The target is a secreted protein from Actinomyces.

Target sequence: MSLTLPPSVLLALWLPSPSSRGAAVVEGQDGAHTVEDPTINDSDDSDGSGDPDDPLPLSAWMARVGRPTRVTAVLPAPADPIPGLPLALEAGEAVIHESGPGLRRLLVPSPSGTSMVWRVSALPTAAPPFDASQARREVHRATQEAIEALIELDLARERPDLADALNDLITAVIDPRILPPAVDPRRVELLERSARLLGICELALADDGAAATALQARRRAEVLRPLAAVARRGVSAATERWAPTSGAAG

Starting binder sequence: LSKEEARELMREFREIVREMREAYRRGDDEGFEEKEEEKDEMREYMAEKMEYYGALISLEYEYEDD

Predicted structure:
């Protein structure tokens, strides 16, 4: 069993090298994904052939917008929101895509039957960059703290299905088939550790109904929620890519 | 299962994963599939042999400082 990644993370990984293979990886077991992107339209909408509401297949959208100058996936949560991104908070994930100066897009996935619609909007404010080196150190420390917390809180005592699920996450790895070619191994390692820590924290937090006391449940949340926030930032830092060349014209 | 034995199992598992990724990177499809099967067999073996807390402690990672 492989470590699963949100579709926004996969899309962010593949956007710097757009391809039909990358779109297929993002789509996974879904029906074809589509993108509703009003930012693509020419200002000349004199007939119906260029209907601004016509969705594009994901692979066509990726090819149309080309290589970004910056891309990242973000995973906002109610306790750790990202300012100015309320639609991303509702979905729990999004992609920030920048094409040269002044063209910044937010892509938010929305399930539609067995498929996905990516809704694009203009994003007026730049998100702060992530520092991958700092994120690696923070995720390392947070993993140690999570291990200590889970042992001290004895969460899985007489809970074999919770223990099995957590144990499965501990040995979960990213399938290399879902990664773009020539991806930096250090970013893969950060992504894997961050996604694993996030999964562990979220699974432990979702099981707060097994807590023996209300005080125990509050202490669990006070310890684990900050660690989950570190993990979310680690995922974002691992997906952040910048074009190696000038930002003047893209 | 002792803490040291759990750590050794995790090291062995990570070596299998490393070999799997190496085979994938070099385009060795048969080697990749063989190592992927070994990885899954090792995960099943570890799930049988390691209690939850032993598995947690074995999460000690080989992170290199920058």
């Amino acid at each position: 069993m492989s470590l699963t990644l949100p579709p926004s993370v996969l899309l962010a990984l593949w956007l710097p090298s757009p391809s039909s293979r990358g779109a297929a990886v993002v789509e996974g077991q879904d029906g074809a994904h589509t993108v509703e992107d009003p930012t693509i339209n020419d200002s000349d909408d004199s007939d119906g052939s260029g209907d601004p509401d016509d969705p594009l297949p994901l692979s066509a959208w990726m090819a149309r917008v080309g290589r970004p100058t910056r891309v990242t996936a973000v995973l906002p949560a109610p306790a750790d929101p990202i300012p100015g991104l309320p639609l991303a908070l509702e979905a729990g994930e999004a992609v920030i895509h920048e094409s040269g100066p002044g063209l910044r897009r937010l892509l938010v996935p929305s399930p539609s039957g067995t498929s996905m619609v990516w809704r694009v909007s203009a994003l007026p404010t730049a998100a702060p960059p992530f520092d991958a080196s700092q994120a690696r150190r923070e995720v390392h420390r947070a993993t140690q703290e999570a291990i200590e917390a889970l042992i001290e809180l004895d969460l899985a005592r007489e809970r074999p299905d919770l223990a099995d699920a957590l144990n499965d996450l501990i040995t979960a790895v990213i399938d290399p088939r879902i990664l773009p070619p020539a991806v930096d191994p250090r970013r893969v390692e950060l992504l894997e550790r961050s996604a694993r820590l996030l999964g562990i924290c979220e699974l432990a937090l979702a099981d707060d109904g097994a807590a023996a006391t209300a005080l125990q449940a509050r202490r669990r949340a006070e310890v684990l929620r900050p660690l989950a926030a570190v993990a979310r930032r680690g995922v974002s830092a691992a997906t952040e890519r910048w074009a190696p060349t000038s930002g003047a014209a893209g | 299962l002792s803490k040291e034995e759990a750590r050794e199992l995790m090291r062995e598992f990570r070596e299998i994963v490393r070999e799997m990724r190496e085979a994938y990177r070099r385009g060795d499809d048969e080697g990749f599939e063989e190592k992927e099967e070994e990885k899954d067999e090792m995960r099943e073996y570890m799930a049988e042999k390691m209690e939850y807390y032993g598995a947690l402690i074995s999460l000690e990672y080989e992170y290199e400082d920058d």

All structures here, and every gain, loss or unchanged outcome, are computational estimates rather than measurements.

## Variant 1: positions 32 and 59

The Phe32His and Leu59Val variant is predicted to leave the binder less able to bind the target. Binder Phe32 rests against target Pro176 and Arg177, whereas histidine only grazes the proline. Valine retains leucine's contacts with target Ile147 and Ile170. Reduced hydrophobic surface at either site could be responsible. The starting design remains the running best.

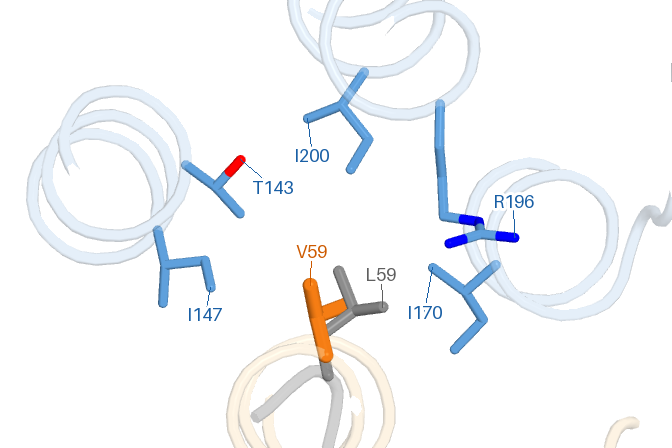
Leu59Val near target Ile147 and Ile170, with the old side chain gray, the new one orange and target residues blue. These views use one predicted model apiece and draw its polar contacts as dashes; the description keeps to bonds found in a majority of the models.

## Variant 2: positions 52, 53 and 59

Relative to the running best, Tyr52Leu, Tyr53Arg and Leu59Tyr together make a better predicted binder. Binder Tyr59 keeps target Ile147 and Ile170 and also reaches Thr143 and Arg196. Binder position 52 loses target Ala156, and position 53 loses its hydrogen bond to target Asp154. The broader ring at 59 may outweigh these losses, though its effect is not isolated here. All three substitutions carry forward.

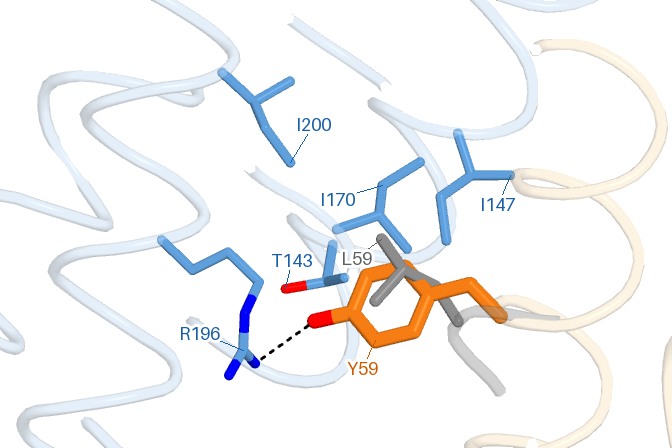
Leu59Tyr among target Thr143, Ile147, Ile170 and Arg196.

## Variant 3: positions 13, 56 and 60

With Phe13Tyr, Leu56Lys and Glu60Arg, the modelled complex is likely looser than with the running best. Binder Leu56 sits among target Ile147, Leu150, Ile151 and Ile170. Lysine loses this hydrophobic patch, probably because burying a charge is costly. Binder Tyr13 trades target Val173 for a hydrogen bond to the Thr171 backbone, while binder Arg60 scarcely reaches target Glu148. None is kept.

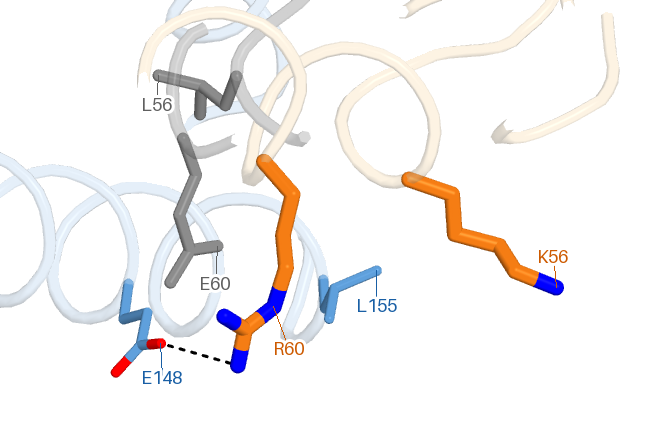
Leu56Lys and Glu60Arg near target Glu148 and Leu155, with the old binder overlaid on the new pose.

## Variant 4: position 63

Tyr63Phe, in the binder's third helix, moves predicted binding up against the running best. Both rings lie against target His140, Thr143 and Arg193, and the variant adds a backbone hydrogen bond to His140. The hydroxyl appears unnecessary, and removing it may let the helix settle better. Phe63 carries forward.

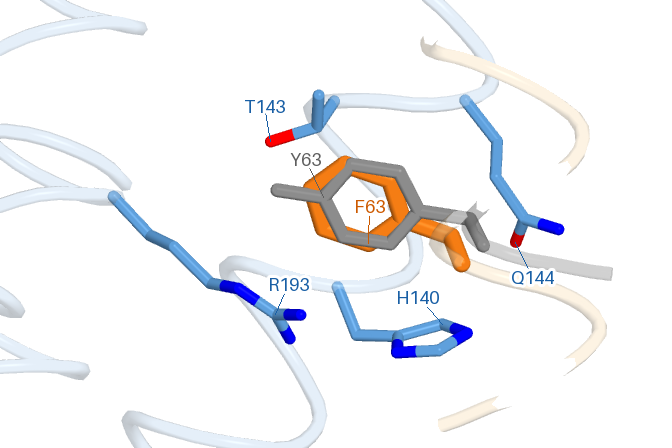
Tyr63Phe beside target His140, Thr143, Gln144 and Arg193.

## Variant 5: positions 51 to 53

According to the model, Glu51Arg, Leu52Phe and Arg53Asn likely diminish binding greatly. Binder Leu52 contacts target Ala163, Leu166 and Asn167, but phenylalanine retains only Ala163, suggesting a poorer fit. Binder position 53 loses a hydrogen bond to the target Ile151 backbone, while loop position 51 stays peripheral. Binder Arg14 also loses its bond to the target Ile170 backbone. The set is dropped.

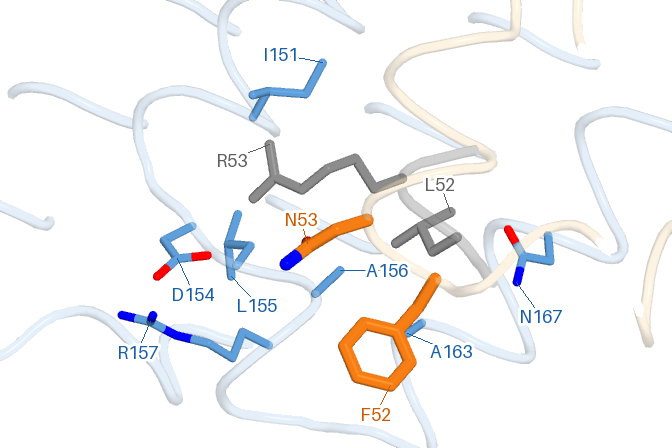
Leu52Phe and Arg53Asn near target Ile151, Ala156, Ala163 and Asn167.

## Variant 6: position 59

The Tyr59Ile variant is expected to leave the binder far less able to bind. Isoleucine still meets target Ile147 and Ile170 but loses Thr143 and Arg196, including the hydrogen bond to that arginine. A short, branched side chain apparently cannot span the site. Tyrosine stays.

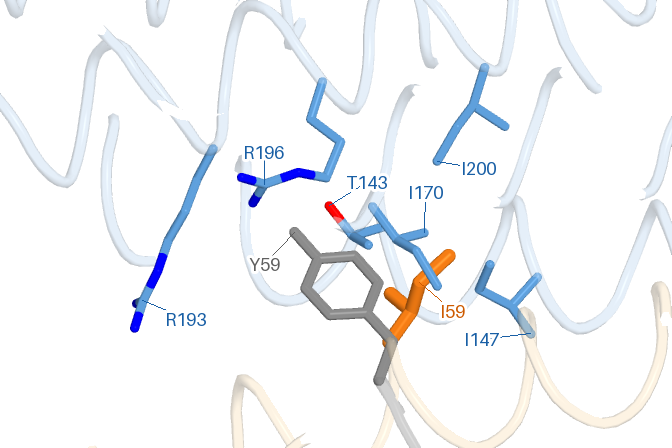
Tyr59Ile among target Thr143, Ile147, Ile170 and Arg196.

## Variant 7: positions 52 and 63

Compared with the running best, Leu52Met and Phe63Leu make a poorer binder in the prediction. Binder Met52 exchanges target Leu166 and Asn167 for Asp154 and Leu162. Binder Leu63 keeps target Thr143 but loses His140 and Arg193, suggesting that a ring covers this surface better. Either change could account for the decline, and neither is retained.

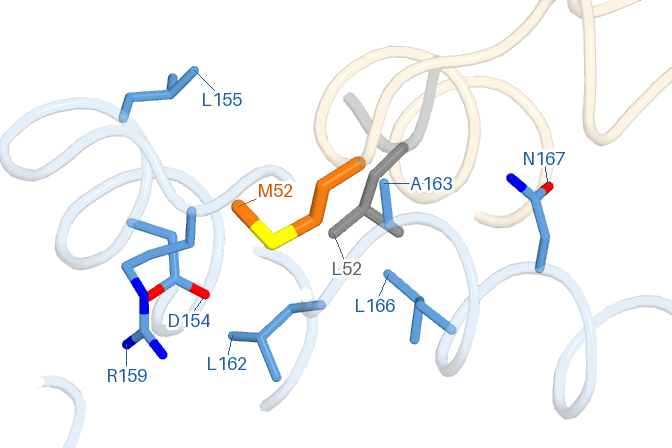
Leu52Met near target Asp154, Leu162, Ala163 and Leu166.

## Variant 8: position 60

The complex bearing Glu60Lys is computed to be about as tight as with the running best. Lysine keeps contact with target Ile147 and replaces a like-charge pairing with target Glu148 by a salt bridge. Competing water may blunt that gain, or the loss of binder Arg53's bond to target Ile151 may offset it. Glu60 stays.

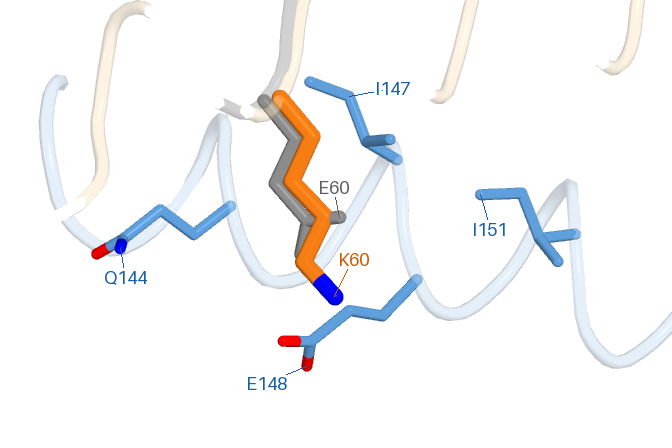
Glu60Lys beside target Ile147 and Glu148.

## Variant 9: position 59

Tyr59Phe on the binder brings predicted binding down against the running best. Phenylalanine keeps tyrosine's packing partners and adds target Ile200, but has no hydroxyl to bond with target Arg196. Binder Arg14 and Arg53 also lose their bonds to the target backbone. The hydroxyl seems useful here, unlike at binder position 63, and tyrosine is retained.

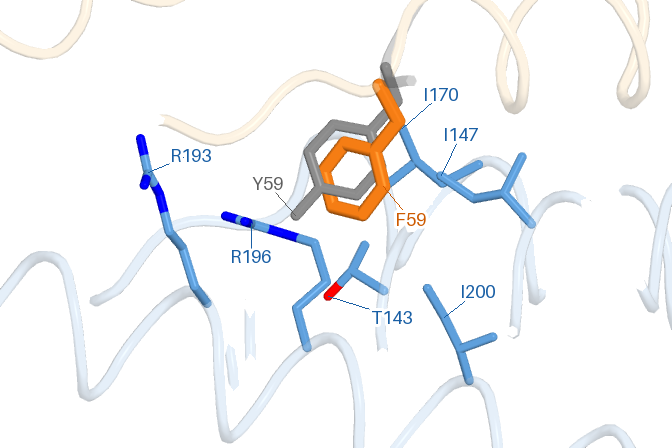
Tyr59Phe near target Ile147, Ile170, Arg196 and Ile200.

## Variant 10: positions 21 and 25

From what the model says, Arg21Trp and Arg25Trp, in the binder's first helix, likely have little effect on binding. Binder Arg21 hydrogen-bonds to the target Ile174 backbone and forms a salt bridge with target Glu192. Trp21 instead lies against target Pro176, Leu179 and Val188, while Trp25 settles onto target Pro185. Hydrophobic contact plausibly compensates for the lost polar bonds. Neither substitution is adopted.

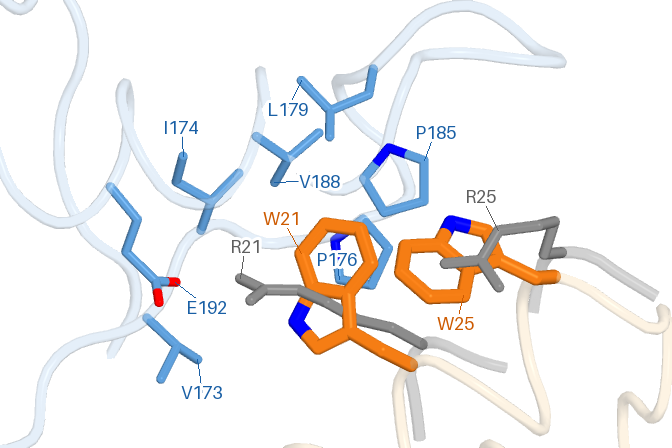
Arg21Trp and Arg25Trp near target Pro176, Leu179, Pro185, Val188 and Glu192.

## Variant 11: positions 14 and 21

The Arg14Asn and Arg21Ile variant is predicted to be less able to bind the target. Neither new residue makes a lasting contact, so the bonds to the target backbone at Ile170 and Ile174 disappear, along with the salt bridge to target Glu192. Both replacements are probably too short to compensate. The arginines stay.

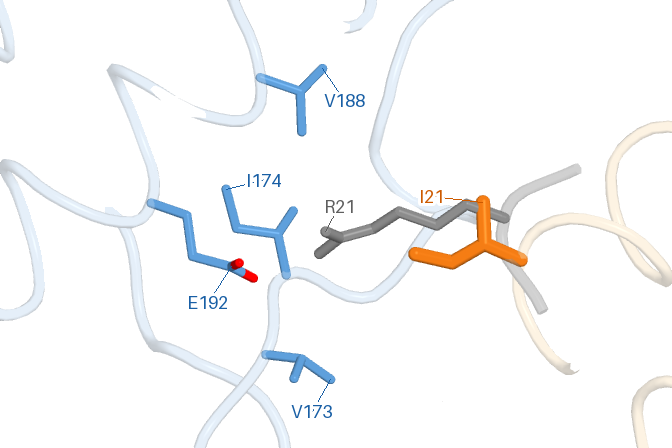
Arg21Ile near target Ile174 and Glu192.

## Variant 12: positions 13, 36 and 53

Relative to the running best, Phe13His, Glu36Asp and Arg53Asp give a poorer modelled binder. Binder His13 keeps target Thr171 but loses Val173. In the binder's second helix, the shorter Asp36 loses the salt bridge to target Arg177, and binder Asp53 lacks arginine's bond to target Ile151. These losses cannot be weighed separately, and the set is discarded.

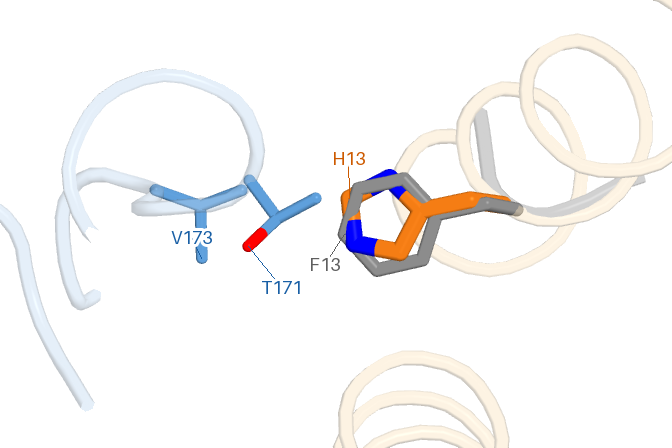
Phe13His beside target Thr171 and Val173.

## Variant 13: position 59

With Tyr59His, the predicted complex is likely much looser than with the running best. Histidine still touches target Ile147, Ile170 and Arg196, but loses Thr143 and the hydrogen bond to Arg196. Its smaller, more polar ring probably suits the isoleucines less well. Tyrosine remains.

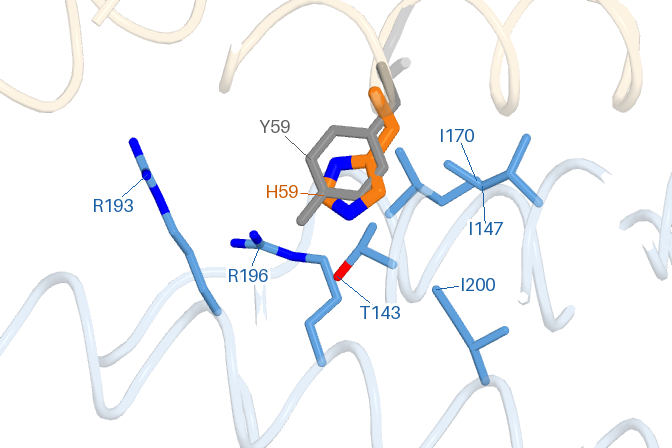
Tyr59His among target Thr143, Ile147, Ile170 and Arg196.

## Variant 14: positions 21, 50 and 56

Arg21Trp, Met50His and Leu56Tyr take computed binding down against the running best. Binder Trp21 repeats its earlier contacts, and loop position 50 stays marginal. Binder Tyr56 keeps target Ile147 and Ile151 but loses Leu150 and Ile170. The binder shifts, and its Arg14, Arg53 and Tyr59 lose hydrogen bonds. Excess bulk at 56 is a plausible cause, though untested alone. Nothing carries forward.

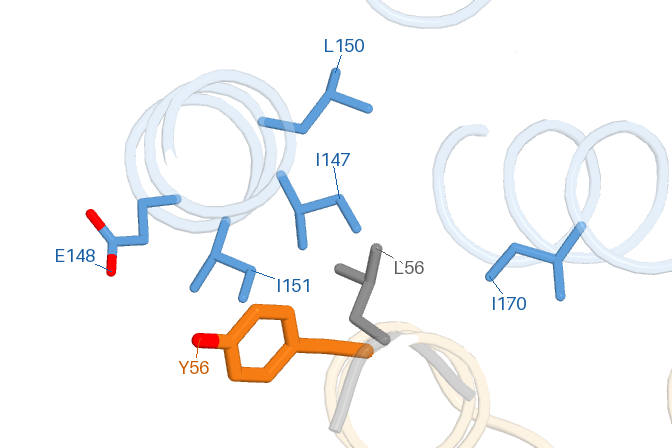
Leu56Tyr near target Ile147, Leu150, Ile151 and Ile170.

## Variant 15: positions 14 and 24

The model indicates that Arg14Trp and Tyr24Asp likely diminish binding sharply. Binder Tyr24 hydrogen-bonds to the target's Arg21 and rests against its Pro176 and Arg177, while binder Arg14 bonds to the target Ile170 backbone. Neither replacement holds a contact, and the binder docks differently, suggesting that one or both original residues help orient it. Both substitutions are dropped.

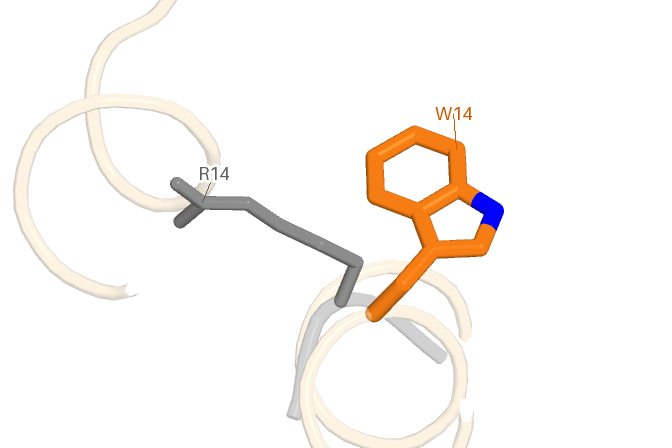
Arg14Trp, with the old binder overlaid on the new pose and no target residue near enough to draw.

## Variant 16: positions 52 and 55

The Leu52His and Ala55Phe variant is predicted to leave the binder better able to bind. Binder His52 retains target Ala163 and Leu166 and adds hydrogen bonds to the Ala163 backbone and to Asn167. Binder Phe55 covers target Asn167 and Thr171, where alanine made little contact. Either gain, or both, may outweigh contacts lost elsewhere with target Val173 and Pro176. Both substitutions are kept.

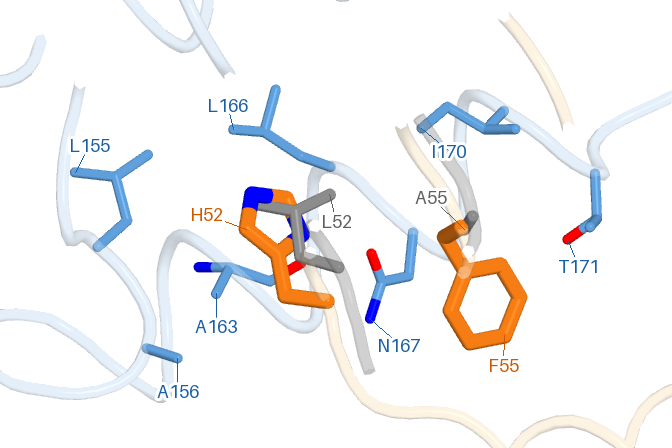
Leu52His and Ala55Phe near target Ala163, Leu166, Asn167 and Thr171.

## The resulting design

Variant 16 is the best overall and is predicted to bind far better than the start. Its net substitutions, all in the third helix, are Tyr52His, Tyr53Arg, Ala55Phe, Leu59Tyr and Tyr63Phe.

Final binder sequence: LSKEEARELMREFREIVREMREAYRRGDDEGFEEKEEEKDEMREYMAEKMEHRGFLISYEYEFEDD

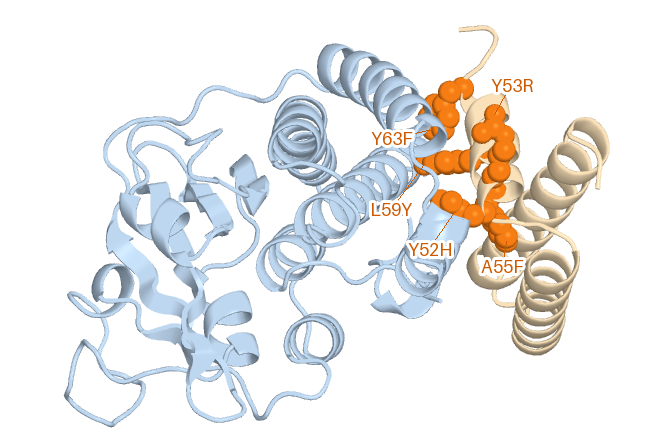
The final complex, with the target pale blue, the binder pale orange and side chains that differ from the start as orange spheres.

## What the predictions favor

Single substitutions give the firmest guidance. The predictions favor tyrosine at binder position 59, spanning target Thr143, Ile147, Ile170 and Arg196, although its hydrogen bond is absent from the final model. Phenylalanine there is worse, and isoleucine or histidine much worse. At binder position 63, phenylalanine is favored over tyrosine against target His140 and Arg193.

Combined substitutions suggest the rest. On the binder's third helix, they favor leucine at 56 against target Leu150 and Ile151, and a hydrogen-bonding histidine at 52 paired with phenylalanine at 55 around target Asn167. On the other helices, they favor long arginines at 14 and 21 that reach the target backbone, aromatic rings at 24 and 32 against target Pro176 and Arg177, and glutamate at 36 paired with that arginine. Lysine at binder position 60, or tryptophans at 21 and 25 together, appear tolerated without benefit.

With the caveat that these were never tested alone, the predictions argue against a charge or bulky ring at binder position 56, tryptophan at 14, and smaller side chains at 14, 21, 24, 32, 36 or 63.